# Mutating a minibinder against a Geothrix hemerythrin family protein

The target is a hemerythrin family protein from Geothrix: MPIAVWSSRYETGIDTIDTQHRALFDALNQLTEAFRTGTSEEHVKAGLNALLAYALEHFQTEEAYMRERAYPGLAAHLAEHERLVGKAQQLEEQFRGGKAVTMEVTIFLADLLAQHIDEYDLAMVRFLTVQPPTVTIQRL

The starting binder is: SPEDEALMRAALLVYEFAGEDGEVWRRFRKFHRAVEEGDDDKVEEFFDYLRKKLSPEQAEELIKVLREYKRLYRAR

Folding the sequences together gives this model.
Amino acid sequence: MPIAVWSSRYETGIDTIDTQHRALFDALNQLTEAFRTGTSEEHVKAGLNALLAYALEHFQTEEAYMRERAYPGLAAHLAEHERLVGKAQQLEEQFRGGKAVTMEVTIFLADLLAQHIDEYDLAMVRFLTVQPPTVTIQRL
Amino acid sequence: SPEDEALMRAALLVYEFAGEDGEVWRRFRKFHRAVEEGDDDKVEEFFDYLRKKLSPEQAEELIKVLREYKRLYRAR
């Protein structure tokens, strides 16, 4: 099921970030499909763990991008990444404790991802693409 | 769980009635967050949106399932 529909509204214009966002959307949709088809709990948990590991890699990519460009919103964006990592770690602990991966969890993660892109990633890109040229080393 | 089954039924109806409409799915995810946060105003915003987006019969059928999900979530 297309719980996380990709569209041009999510495009940042940064190929690496857009590829990673699409991959995260696709992974969430595969998890919701697994519930519909009755895929084994072991397979669903493995898919979730792979998704969370990829999300961490994705956050590192965004952080590197922001540092390289001296994005003034870096501190707030890092705090949001830390909040999302904390939620992911909490979920991981619950699942290690035997809690099942559910439809609620997949919707929750899809909402967190889409909200993060809308509120943080697109704001970052809009700032950096409209920032006036400066007399910086980048030009010299 | 009964609340998760209701949520699955709701998602299947969203797919049946709206397909891959990204705005509908975005608002469905916001509805889910609103239920978790106890924000009934945002829950009703989604119902109002569905009444405008879908036929009366489709909207009523989906809203019935969404209300059942909210009720079950709040009871656990």

All structures and effects on binding here are computed predictions, not measurements.

## F28I

Q: What is the effect of F28I, in the binder's second helix, on binding?

A: Very unfavourable: predicted binding suffers greatly. Binder F28 rests against target I107, while the mutant cannot be placed reliably on the target. The smaller, branched isoleucine probably cannot replace the ring's packing. The starting sequence remains the working design.

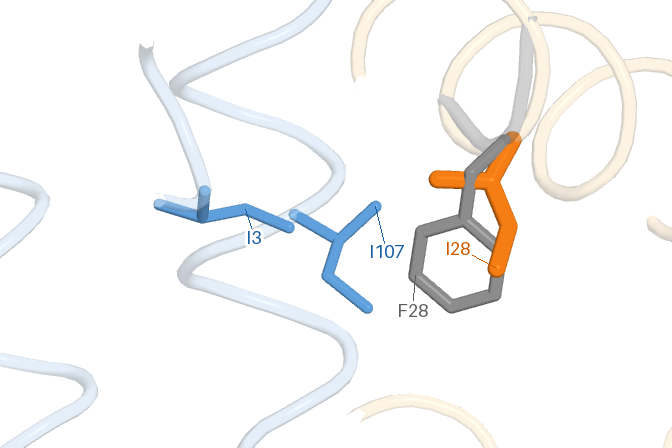
F28I laid onto the earlier pose near target I3 and I107, with the old side chain gray, the new one orange and target residues blue. Here and below, any dashes link polar atoms that lie close in one sampled model; the text goes by what most predictions agree on, which may be fewer bonds.

## L12G, E20K and R29S

Q: Do L12G, E20K and R29S together favour or disfavour binding?

A: They strongly disfavour predicted binding and are dropped. Binder L12, in helix 1, touches target M1, and loop residue E20 touches target P2. From helix 2, R29 hydrogen-bonds to target Y10 and the I3 backbone while lying against I107, A110 and D111. The mutant has no dependable pose. Losing the arginine's network is a plausible cause, though it is not isolated.

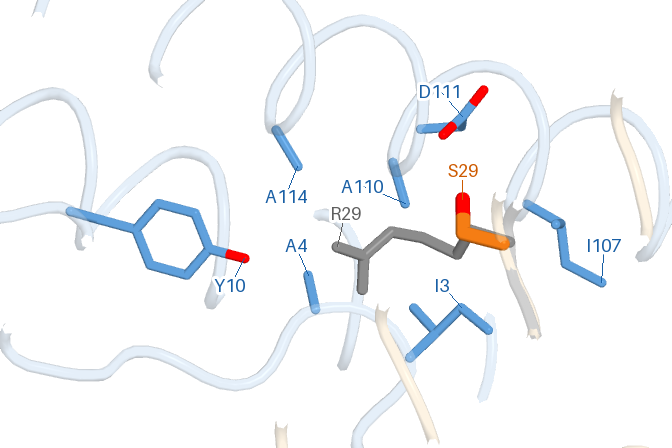
R29S laid onto the earlier pose, near target I3, Y10, I107 and D111.

## L12F and R76N

Q: Does the mutant with L12F and R76N weaken or strengthen the association?

A: It weakens the modelled association and is set aside. Binder L12 meets target M1, and the terminal R76 forms a salt bridge with target E104, which neutral asparagine cannot do. The mutant's placement is uncertain, and either mutation could be responsible.

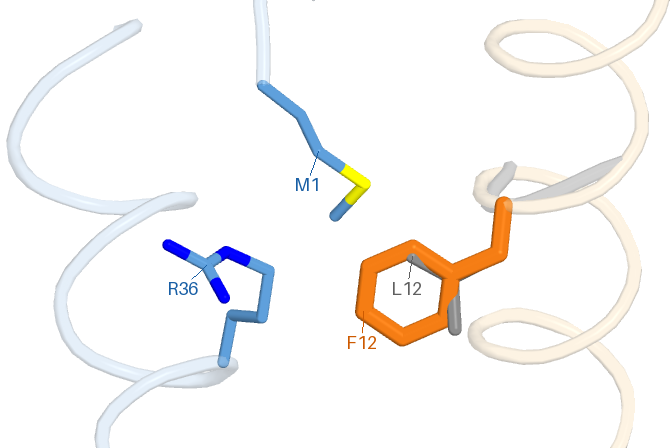
L12F superimposed on the earlier pose, beside target M1 and R36.

## D4E and Y15E

Q: How do D4E and Y15E, both in helix 1, affect binding?

A: Very favourably: predicted binding improves greatly. Binder E15 keeps the tyrosine's contact with target P2 and adds a salt bridge to target R36. Binder E4 still lies against target T102 and M103, retaining the backbone hydrogen bond to M103 but not to E104. The new charge pair is a likely contributor, although the mutations arrive together. Both enter the working design.

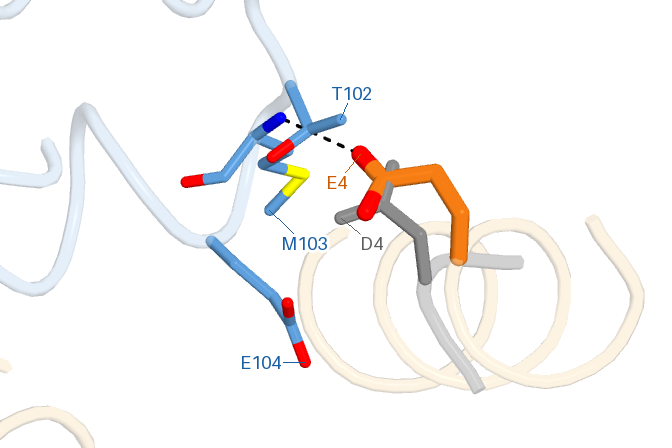
D4E beside target T102, M103 and E104.

## L12S

Q: Does L12S favour or disfavour binding?

A: It does neither, by prediction. Serine only grazes target M1, where leucine sat against it, and binder M8 loses its M1 contact too. This packing appears dispensable here. The working design keeps L12.

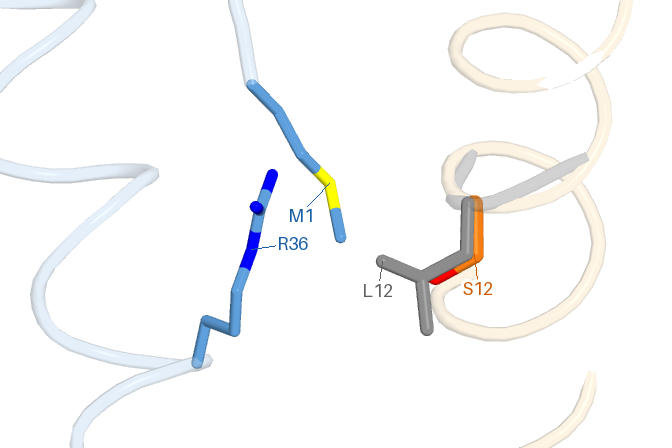
L12S near target M1 and R36.

## E15F

Q: Does E15F weaken or strengthen the association?

A: It weakens the predicted association. Phenylalanine contacts target M1 and P2 but gives up the salt bridge to R36, and binder Y69 loses its hydrogen bond to target E104. Nonpolar contact seems a poor substitute for the charge pair, so E15 stays.

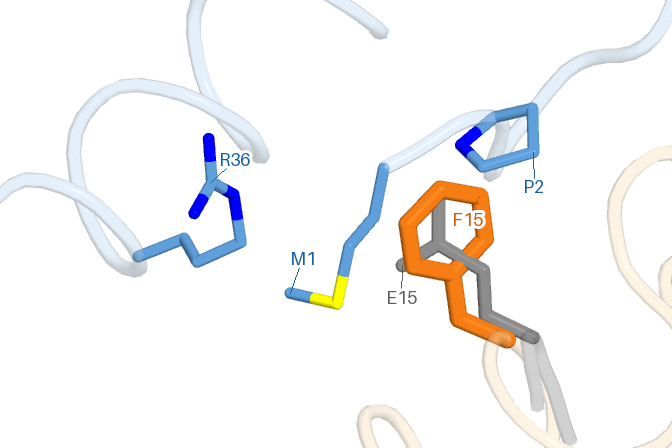
E15F with target M1, P2 and R36.

## E4V, M8L and G22V

Q: What do E4V, M8L and G22V do to binding?

A: Predicted binding suffers badly, and none is kept. In helix 1, binder E4 hydrogen-bonds to the target M103 backbone, and M8 nestles among target M1, F35 and M103. In helix 2, G22 just brushes target V5. Valine's side chain cannot make the glutamate's hydrogen bond, but no reliable complex emerges to show which change matters.

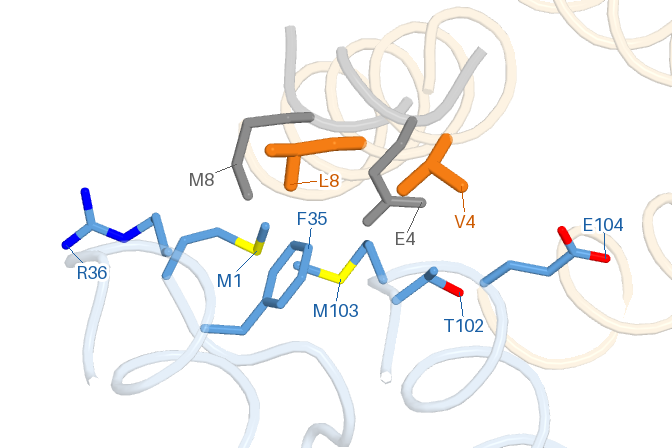
M8L and E4V near target M1, F35, T102 and M103.

## M8Y, R33N and R76N

Q: Is binding favoured or disfavoured by M8Y, R33N and R76N?

A: It is strongly disfavoured in the prediction, so the working design stands. Binder R33, in helix 2, pairs with target D111 and hydrogen-bonds to Q115, while binder R76 pairs with target E104. The mutant finds no convincing pose. Losing both positive charges may hurt, and tyrosine may crowd the nonpolar site that binder M8 occupies.

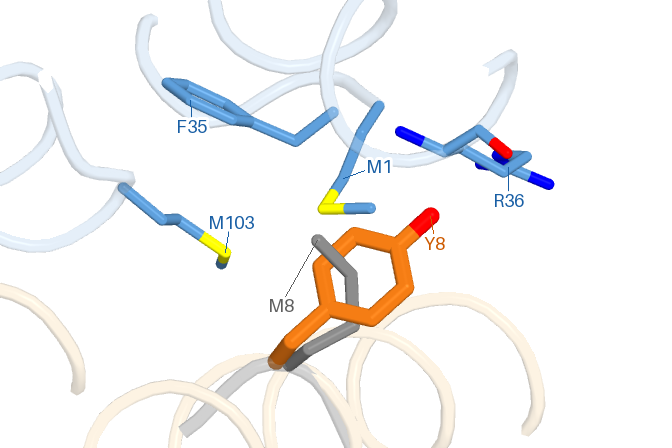
M8Y laid onto the earlier pose, among target M1, F35, R36 and M103.

## A11L, W25L and F28M

Q: Do A11L, W25L and F28M weaken or strengthen the association?

A: They greatly weaken the computed association and are discarded. Binder A11, in helix 1, touches target M103. In helix 2, W25 covers target P2, I3 and V5, and F28 meets target I3 and I107. The mutant cannot be positioned with confidence, perhaps because both rings are gone, though extra bulk at position 11 could contribute.

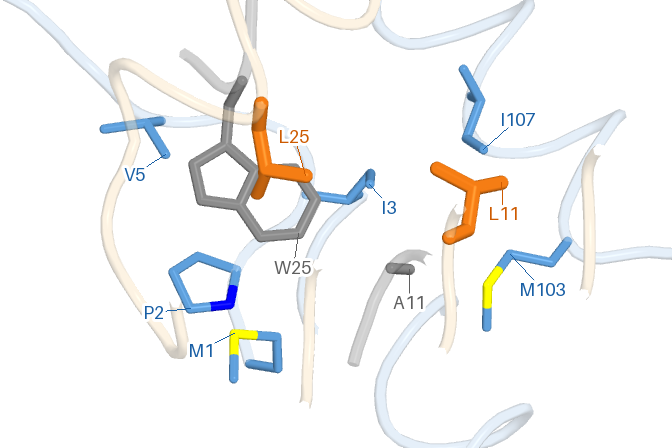
W25L and A11L near target P2, I3, V5 and M103.

## R26Q

Q: What effect does R26Q, in helix 2, have on binding?

A: A neutral one: predicted binding is about the same. Binder R26 sits near the similarly charged target R9, whereas glutamine scarcely reaches target R9 and D118. Any repulsion relieved is presumably small. R26 stays.

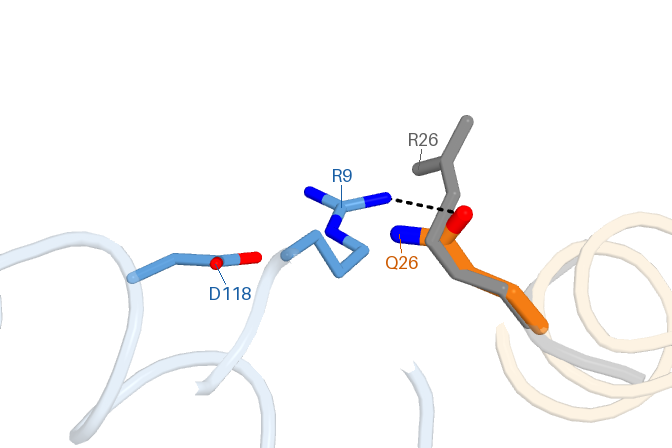
R26Q near target R9 and D118.

## E20D, F28P and R33A

Q: Do E20D, F28P and R33A favour or disfavour binding?

A: They heavily disfavour modelled binding and are not adopted. No trustworthy pose remains. Proline removes the ring that meets target I3 and I107 and may distort helix 2, while alanine cannot pair with target D111. The effect of shortening binder E20 beside target P2 cannot be separated from these.

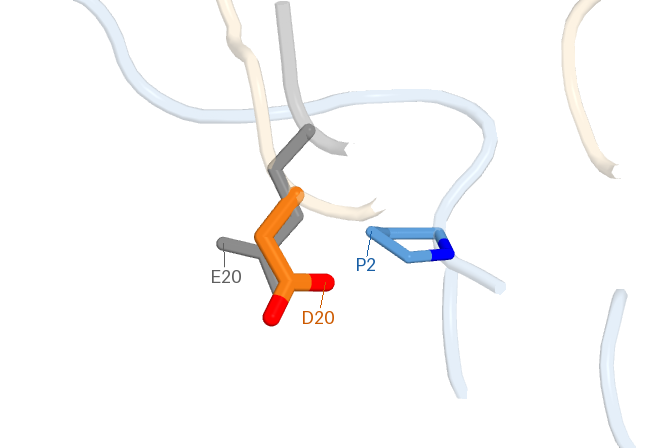
E20D beside target P2.

## E36M

Q: Does E36M, in the binder's second helix, weaken or strengthen the association?

A: It strengthens the predicted association. Glutamate hardly reaches target F108, but methionine settles against it, and a flexible nonpolar chain probably suits that ring better. Binder H32 also gains contact with F108. Hydrogen bonds shift as well: binder E4 gains one to the target E104 backbone and R29 one to target Y10, while binder Y69 loses its bond to E104. M36 joins the working design.

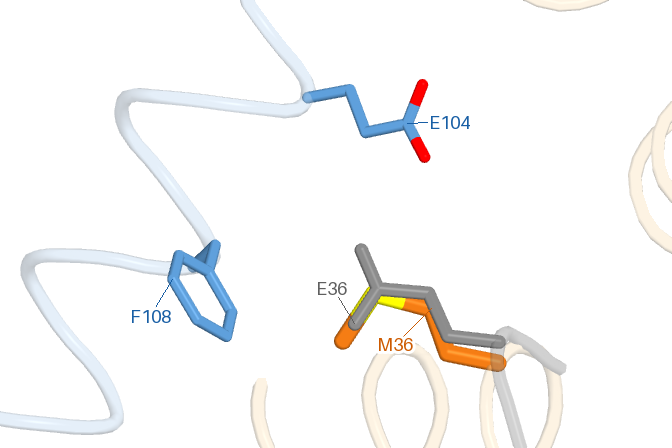
E36M with target E104 and F108.

## R29Y and Y73N

Q: How do R29Y and Y73N affect binding?

A: Very unfavourably: expected binding falls sharply, and neither is kept. Binder Y29 preserves the hydrogen bond to the target I3 backbone, but loses the one to Y10 and brings no positive charge near D111. The salt bridge from binder E15 to target R36 also disappears. Position 73, in helix 4, only skims target E104 either way, so R29Y is the likelier cause, though Y73N could affect the fold.

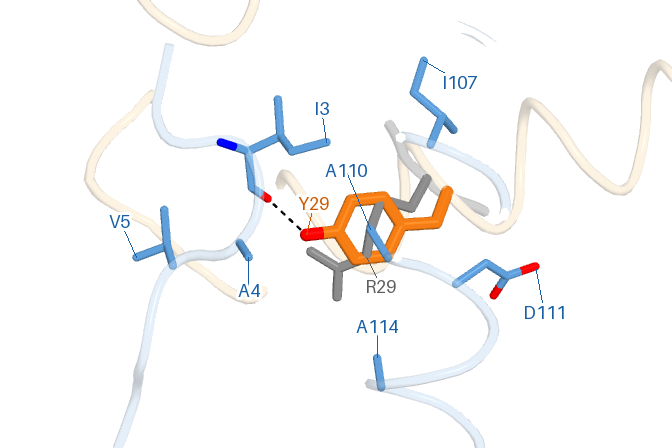
R29Y among target I3, A110, D111 and A114.

## Q58E

Q: Does Q58E, in helix 4, favour or disfavour binding?

A: Neither: computed binding is essentially unchanged. Neither side chain makes lasting contact with the target, which probably explains the indifference. The working design keeps Q58.

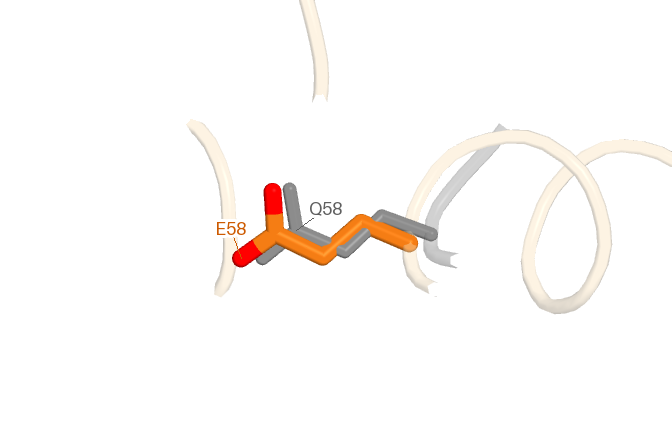
Q58E, with no target residue close enough to draw.

## E3A, G22A and F31W

Q: Does the mutant with E3A, G22A and F31W weaken or strengthen the association?

A: It strengthens the modelled association. Binder A22 rests on target V5, which glycine only brushed, and alanine may also steady helix 2. Binder A3, in helix 1, now grazes target E104, while position 31, in helix 2, has no persistent target contact before or after. Binder Y69 regains its hydrogen bond to E104, and L7 gains contact with target M103. No single mutation can take the credit, and all three are carried forward.

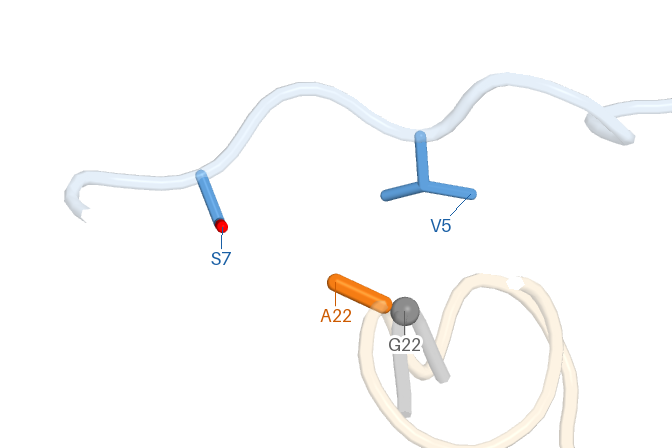
G22A beside target V5 and S7.

## E15N and R29F

Q: What is the effect of E15N and R29F on binding?

A: Unfavourable: predicted binding suffers. Binder N15 touches target M1 but lacks the salt bridge to R36. Binder F29 lies against target I3, A110 and D111 without the arginine's hydrogen bonds. A new salt bridge from binder E23 to target R9 apparently does not compensate. The working design is unchanged.

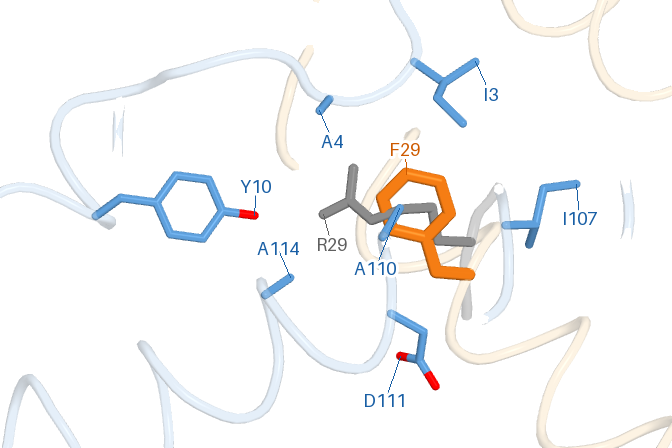
R29F among target I3, Y10, A110 and D111.

## What the target wants from a binder

The best design overall carries E3A, D4E, Y15E, G22A, F31W and E36M. It has a confidently modelled interface and is predicted to bind far better than the start.

Its sequence is: SPAEEALMRAALLVEEFAGEDAEVWRRFRKWHRAVMEGDDDKVEEFFDYLRKKLSPEQAEELIKVLREYKRLYRAR

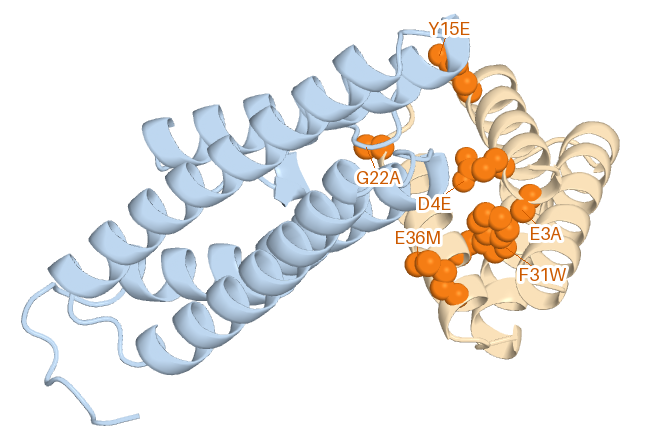
The whole final complex, with the target pale blue, the binder pale orange and side chains that differ from the start as orange spheres.

The predictions favour nonpolar packing along binder helix 2: phenylalanine at 28 against target I107 and methionine at 36 against target F108. Evidence from combined mutations also supports tryptophan at 25 and alanine at 22 near target V5, and helix 1 methionine at 8 against target F35 and M103.

Around this packing, they favour matched polar partners, most clearly glutamate at binder position 15 for target R36. Less directly, they support arginine at 29 for target Y10 and the I3 backbone, arginines at 33 and 76 for target D111 and E104, and glutamate at 4 for the target backbone at M103.

Binder positions 12, 26 and 58 each tolerate the single polar substitution tried. The changes to avoid, by these predictions, are removing the interface's aromatic rings, neutralising its salt bridges, and trading E15 or R29 for an aromatic side chain.